# Substitutions in a minibinder against PerR

A leucine on one helix of the peroxide-responsive repressor PerR is the landmark of this site, touched by both helices of the 65-residue starting minibinder. Around it, the target presents tyrosines, glycines and charged side chains of both signs.

Target sequence: MNLKRSKQRDSIKEFLASRKDHPTADIVYMNVRQSFPNISLGTVYRNLTLLADIGEITRLRVGDGIDHFDYDTSPHYHFVCSMCGSVSDLNLPVSSKMTEAAKEGFEGEIEGQVTYFYGRCNKCIQKSGCQSALQHGLPD

Starting binder: NAAKLDWIARFLKAARRILINLFRQAADAIEAGDEARTRERIEQIRSDVRSHIQDLEDDLNADDQ

The predicted pose of the binder on its target:
Amino acid sequence: MNLKRSKQRDSIKEFLASRKDHPTADIVYMNVRQSFPNISLGTVYRNLTLLADIGEITRLRVGDGIDHFDYDTSPHYHFVCSMCGSVSDLNLPVSSKMTEAAKEGFEGEIEGQVTYFYGRCNKCIQKSGCQSALQHGLPD
Amino acid sequence: NAAKLDWIARFLKAARRILINLFRQAADAIEAGDEARTRERIEQIRSDVRSHIQDLEDDLNADDQ
């Protein structure tokens, strides 16, 4: 039994619970090492994997080749900005219609599904539309 | 074996992002003329590189189990 490891896992959970931006393992590591200077990235990753495996957090694989983590394990949808890579929650009610359609004629047991929406987030849209006067009037 | 390589690739991407951030912090300290913070960030880089290499070695050796 490792008491230090239990406190490290709690710190990881507290950080994730305070966030809505779905941090990656490196961001979690950079935060947690402020309280645990000797923690390794490997230890952080093992704790994140453990928490995901036991269902206390969700691991998101949104196509950017790195894991994102979400403290909220309730069913909900995510949006991925194709310009900045940010991951955010969508306030869209979860529907069983896709899963029910998938079951039609399928003999397997469907245990879940994952849906990601892709596009441009509001910040990236506004940055494109509200460029500085320098860019607008004096292209360099 | 494919799962092990996928884990290593994701670990390396995370480690790369950490090191890039630390190098940027060191460059910022240099631009600010803050010698003490510069030395601190360089030592953090050294420590993190060593730690990340050890993590990779541990994971590679674990596949013998």

All structures and binding effects here are computed, not measured. Each trial is compared with the parent sequence, meaning the best design up to that point, and substitutions are always in the binder.

## Trial 1: Alanine in place of His52

His52, on the binder's second helix, rests against target Leu41. Compared with the parent sequence, alanine here is predicted to bind worse. Ala52 makes no lasting contact, probably because a methyl group cannot reach the leucine, and a new salt bridge from binder Asp55 to target Arg46 does not compensate.

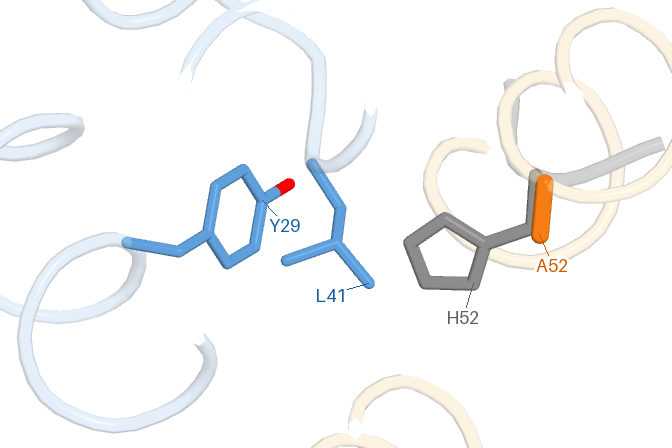
Alanine in place of His52 near target Tyr29 and Leu41, with the old side chain gray, the new one orange and target residues blue. The close-ups each come from a single predicted structure, whose polar contacts are dashed; the text goes by what most predictions agree on, which may be fewer bonds.

## Trial 2: Glutamate in place of Asp55

Asp55, also on the second helix, hydrogen-bonds to target Ser40 and to the backbone of target Gly42, against which it also packs. The glutamate variant shows reduced predicted binding. Both hydrogen bonds survive, but the packing goes, and binder Arg17 loses its hydrogen bond to target Thr24. Binder Ala14 and Leu22 gain contacts, suggesting that the longer side chain shifts how the binder sits.

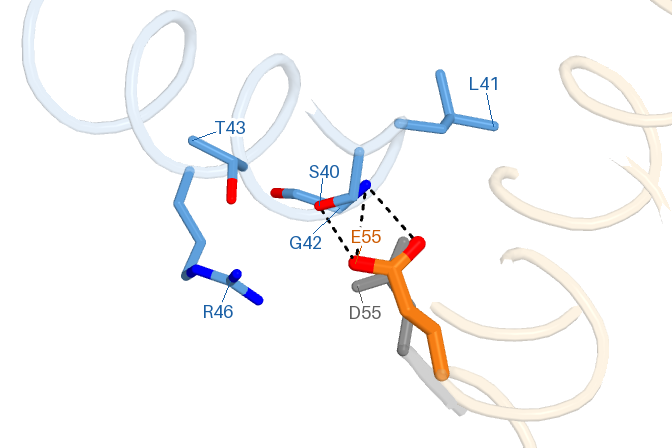
Glutamate in place of Asp55, with target Ser40, Gly42 and Arg46.

## Trial 3: Arginine in place of Asp55

This substitution reverses the charge beside target Ser40 and Gly42. With arginine here, affinity is expected to fall sharply. No reliable bound arrangement emerges, though a long, positive side chain plausibly fits badly so near target Arg46.

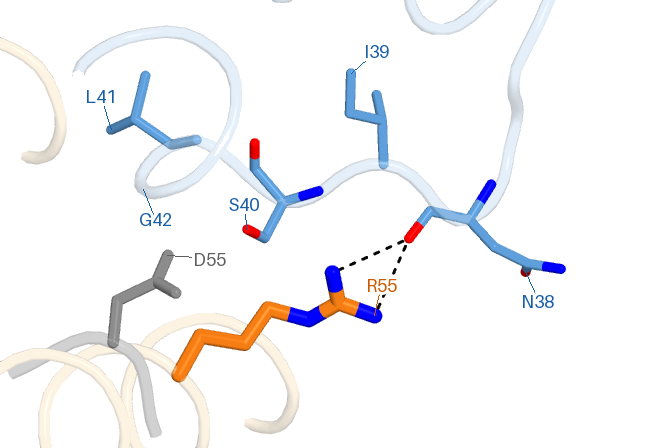
Arginine in place of Asp55, with target Ser40, Leu41 and Gly42.

## Trial 4: Asparagine in place of Lys13, tryptophan in place of Ala14

On the binder's first helix, Lys13 lies against target Gly65, while Ala14 grazes target Asp26, Leu41, Tyr45 and Ile66. Computed binding is greatly weakened relative to the parent sequence, and the binder cannot be placed with confidence. Tryptophan may overfill the space, but the two substitutions are not tested separately.

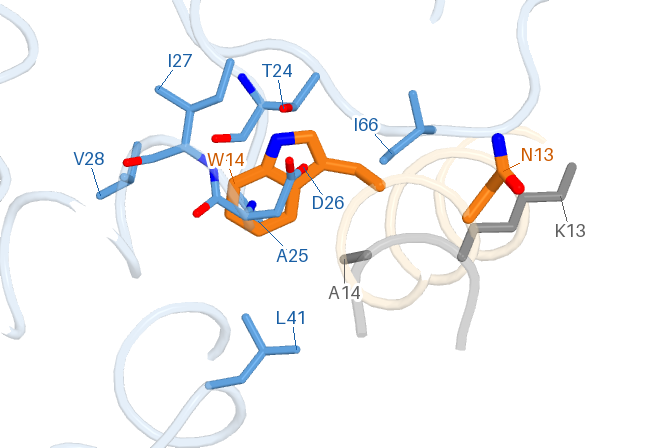
Tryptophan in place of Ala14 and asparagine in place of Lys13, laid onto the parent's pose near target Asp26, Leu41 and Ile66.

## Trial 5: Isoleucine in place of Arg17

Binder Arg17 forms a salt bridge with target Asp26, hydrogen-bonds to target Thr24 and lies along target Asp26 and Ile66. Predicted affinity for the isoleucine variant drops steeply. Its docking is uncertain, but a short, branched hydrocarbon can supply neither polar interaction, which likely explains the loss.

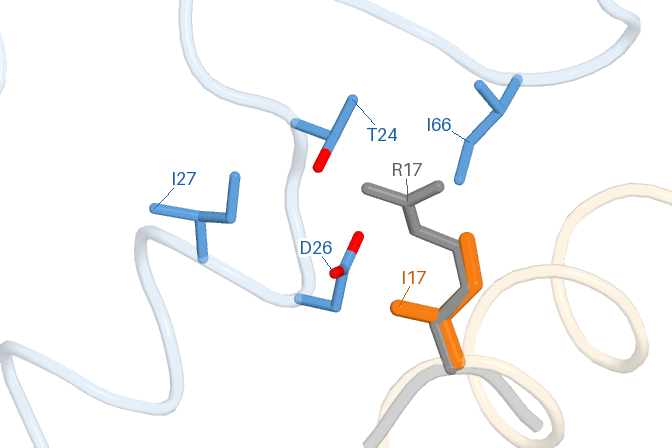
Isoleucine in place of Arg17, overlaid on the parent's pose with target Thr24, Asp26 and Ile66.

## Trial 6: Phenylalanine in place of Ala15

Binder Ala15 only brushes target Leu41. Against the parent sequence, phenylalanine here is predicted to be far worse. There is no trustworthy complex to inspect, but the position may simply lack room for a ring.

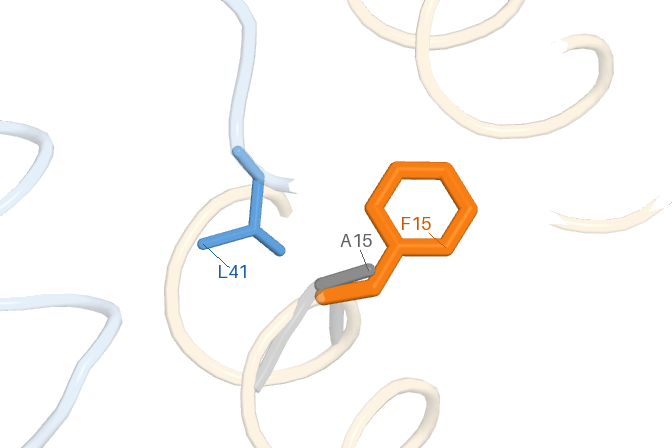
Phenylalanine in place of Ala15, beside target Leu41.

## Trial 7: Tryptophan in place of His52

A larger ring replaces the histidine that leans on target Leu41. The tryptophan variant shows weaker modelled binding. Trp52 still meets that leucine, so the contacts do not explain the result. Since alanine also loses ground, histidine's size or polarity may suit this spot.

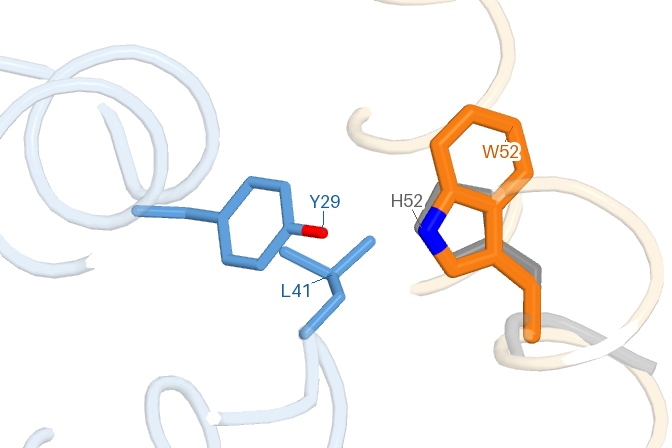
Tryptophan in place of His52, with target Tyr29 and Leu41.

## Trial 8: Alanine in place of Lys13, glutamate in place of Asp55

Binder Lys13 touches target Gly65, and binder Asp55 engages target Ser40 and Gly42. With both replaced, affinity is expected to decrease. Ala13 hardly reaches its glycine, while Glu55 keeps the hydrogen bonds and adds a salt bridge to target Arg46. Packing against target Gly42 and the bond from binder Arg17 to target Thr24 disappear, as with glutamate alone, so that substitution could account for the decline.

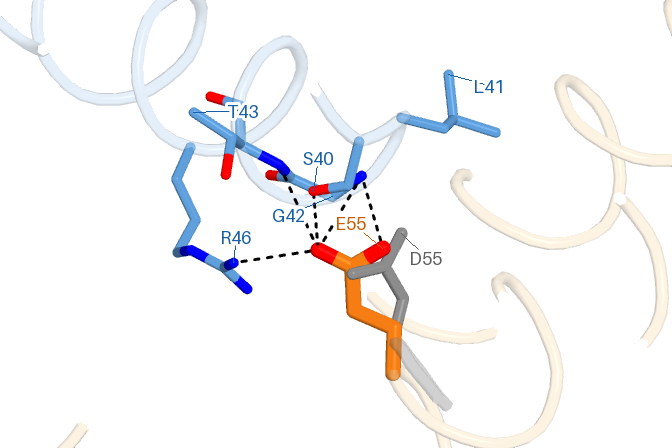
Glutamate in place of Asp55, with target Ser40, Gly42 and Arg46.

## Trial 9: Leucine in place of Ala14

The parent is still the starting binder, whose Ala14 skims target Asp26, Leu41, Tyr45 and Ile66. With leucine, computed binding improves, and the substitution is carried forward. Leu14 nestles against target Ala25, Asp26, Tyr45 and Ile66. It probably fills a largely nonpolar hollow that alanine leaves open and tryptophan may overcrowd.

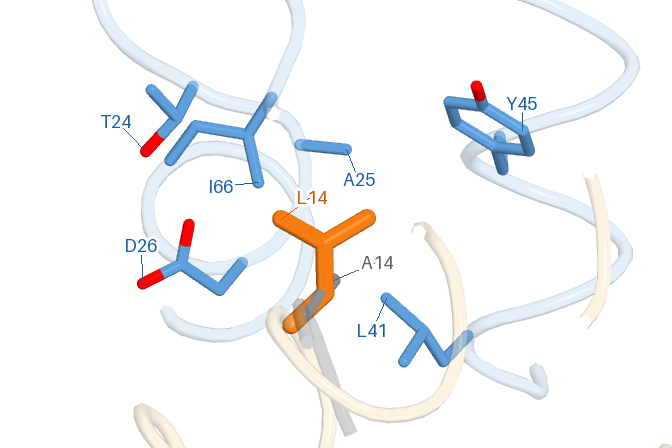
Leucine in place of Ala14, among target Ala25, Asp26, Tyr45 and Ile66.

## Trial 10: Glutamate in place of Arg17, asparagine in place of Asp55

Binder Arg17 engages target Thr24, Asp26 and Ile66, and binder Asp55 hydrogen-bonds to target Ser40 and Gly42. Predicted affinity for the double variant plunges, leaving no dependable pose. Repulsion between Glu17 and target Asp26 is a reasonable suspect, although the asparagine's share is unknown.

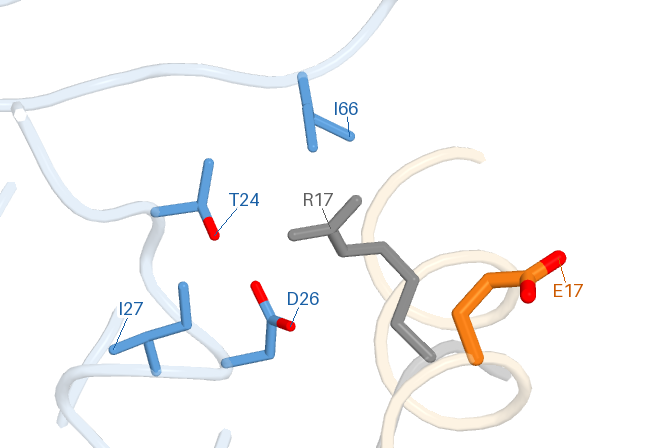
Glutamate in place of Arg17, superimposed on the parent's pose with target Thr24, Asp26 and Ile66.

## Trial 11: Aspartate in place of Leu22

Leu22, on the binder's first helix, has no consistent target partner. Compared with the parent sequence, aspartate is predicted to bind better, and it is kept. Asp22 forms a salt bridge with target Arg33, apparently turning an idle position into a useful charge pair.

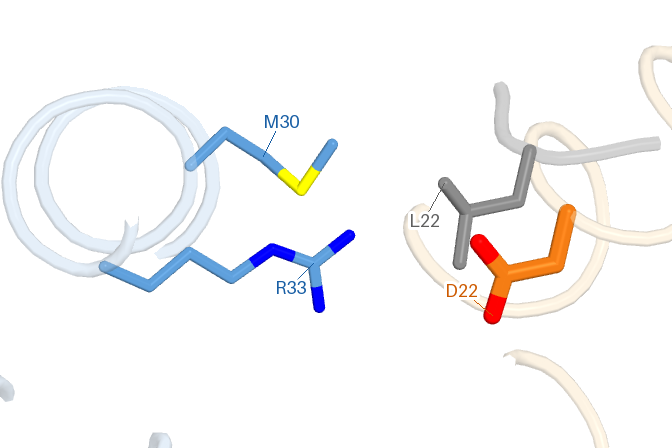
Aspartate in place of Leu22, with target Met30 and Arg33.

## Trial 12: Threonine in place of Trp7

Binder Trp7 lies against target Tyr45. The threonine variant shows reduced predicted binding, so tryptophan stays. Thr7 scarcely reaches the tyrosine, suggesting that a broad side chain is needed to cover its ring.

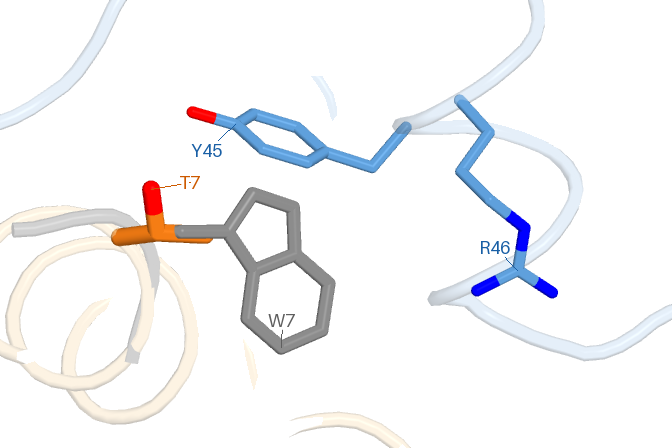
Threonine in place of Trp7, with target Tyr45 and Arg46.

## Trial 13: Valine in place of Ile18, threonine in place of Asp59

Binder Ile18 contacts target Asp26, Tyr29 and Leu41, while Asp59, on the binder's second helix, has no stable partner. With both substitutions, affinity is expected to increase, and the pair joins the parent sequence.

Val18 lets go of the leucine but keeps its other partners, and Thr59 hydrogen-bonds to target Arg46. Binder Trp7 and Phe11 now reach target Gly42, and binder Asn21 meets target Met30. The helices may settle more snugly, but neither substitution can be credited alone.

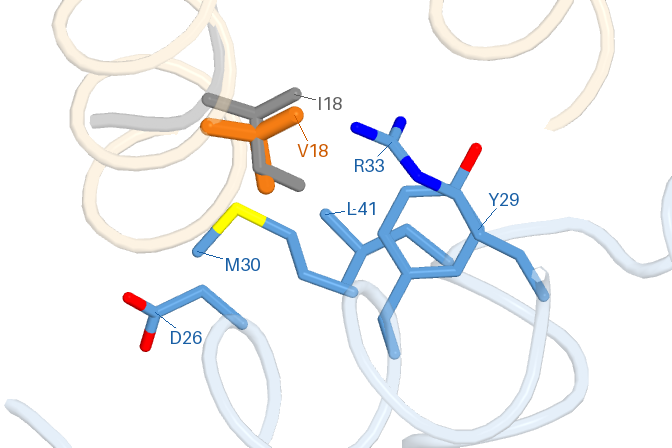
Valine in place of Ile18, with target Asp26, Tyr29 and Leu41.

## Trial 14: Tyrosine in place of Phe11

Binder Phe11 covers target Leu41 and Gly42. With tyrosine, computed binding is essentially unchanged, and the parent keeps phenylalanine. Tyr11 holds on to the leucine, while both it and binder Asp55 lose their packing against the glycine. The added hydroxyl appears to bring no benefit.

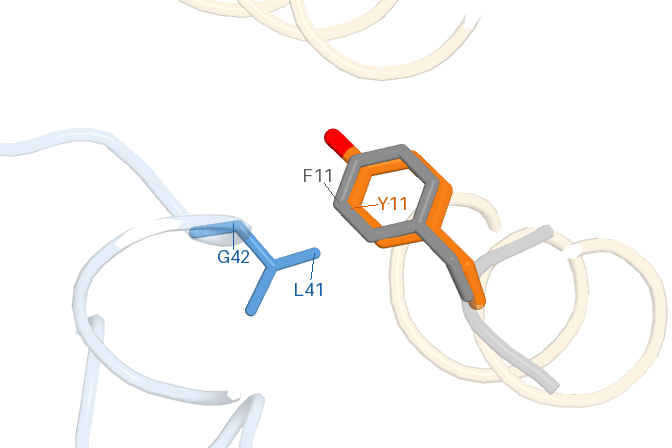
Tyrosine in place of Phe11, with target Leu41 and Gly42.

## Trial 15: Proline in place of Lys13

Binder Lys13 now rests on Gly65 and Ile66 in a target loop. Predicted affinity for the proline variant stays about the same, and it is not adopted. Pro13 touches only target Ile66, which binder Leu14 no longer contacts. Binder Arg10 also loses its packing with target Arg61 and its hydrogen bond to the target Gly65 backbone. The contacts do not explain this tolerance, especially as proline usually strains a helix.

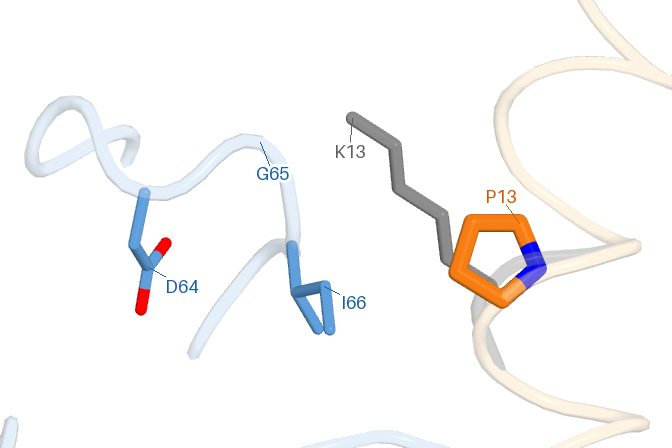
Proline in place of Lys13, with target Asp64, Gly65 and Ile66.

## Trial 16: Glycine in place of Lys13

Glycine removes the side chain that meets target Gly65 and Ile66. Against the parent sequence, it is predicted to be roughly equivalent, so lysine remains. Gly13 has no persistent contact, and binder Arg10 loses the same interactions as with proline. These particular loop contacts probably contribute little.

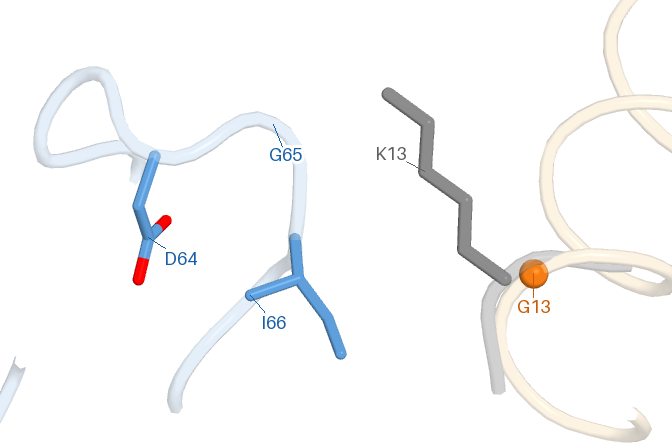
Glycine in place of Lys13, with target Asp64, Gly65 and Ile66.

## Trial 17: Histidine in place of Asp55

Binder Asp55 hydrogen-bonds to target Ser40 and Gly42 and sits against the glycine. The histidine variant shows about the same predicted binding and is not carried forward. His55 gives up the hydrogen bonds and packs against target Gly42 and Arg46, while binder Trp7 trades target Gly42 for target Thr49. New packing may offset the lost bonds, so a negative charge seems dispensable here, at least in this parent.

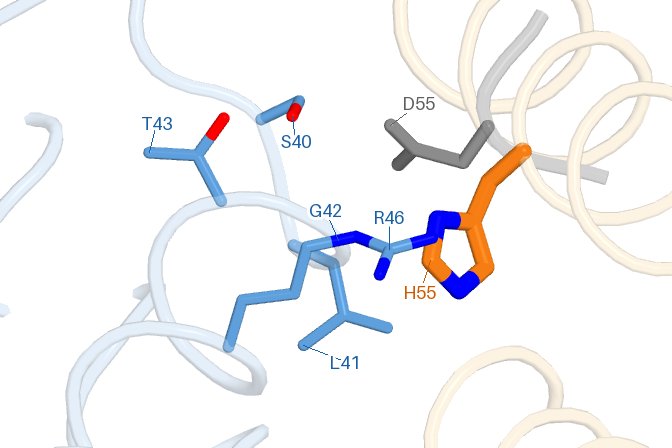
Histidine in place of Asp55, with target Ser40, Gly42 and Arg46.

## What PerR wants from a binder

The best design overall is the trial 13 variant, with leucine in place of Ala14, valine in place of Ile18, aspartate in place of Leu22 and threonine in place of Asp59. It is predicted to bind far better than the start, through a confidently modelled interface.

Final binder: NAAKLDWIARFLKLARRVLINDFRQAADAIEAGDEARTRERIEQIRSDVRSHIQDLEDTLNADDQ

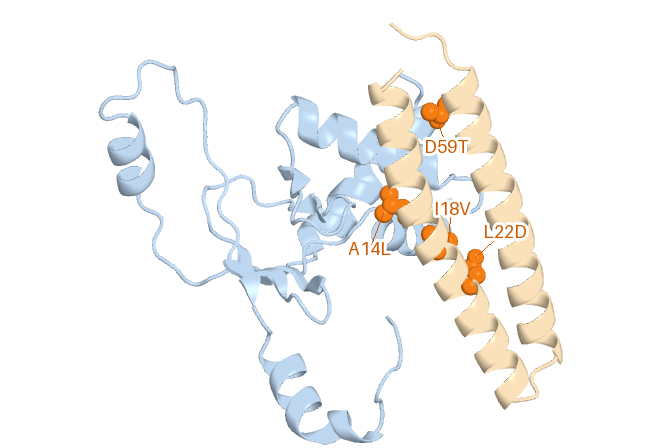
The final complex, with the target pale blue, the binder pale orange and side chains that differ from the start as orange spheres.

On the binder's first helix, the predictions favor a large aromatic at position 7 against target Tyr45, and a medium-sized hydrophobic residue at 14 among target Ala25, Tyr45 and Ile66. They also favor complementary charges, with arginine at 17 for target Asp26 and aspartate at 22 for target Arg33. Binder position 11 accepts phenylalanine or tyrosine, and position 13 is permissive.

On the second helix, they favor histidine at 52 against target Leu41 and aspartate at 55 beside target Ser40 and Gly42, where histidine does about as well. Threonine at 59 and valine at 18 are supported only as a pair. Binder Arg10 and Asp48 form salt bridges with target Asp67 and Arg33 respectively, but their importance is untested.

The predictions argue against shrinking binder Trp7, replacing Arg17, putting alanine or tryptophan at 52, or lengthening position 55 to glutamate or arginine. They also disfavor a bulky ring at 15, and probably at 14, where a leucine appears to be enough.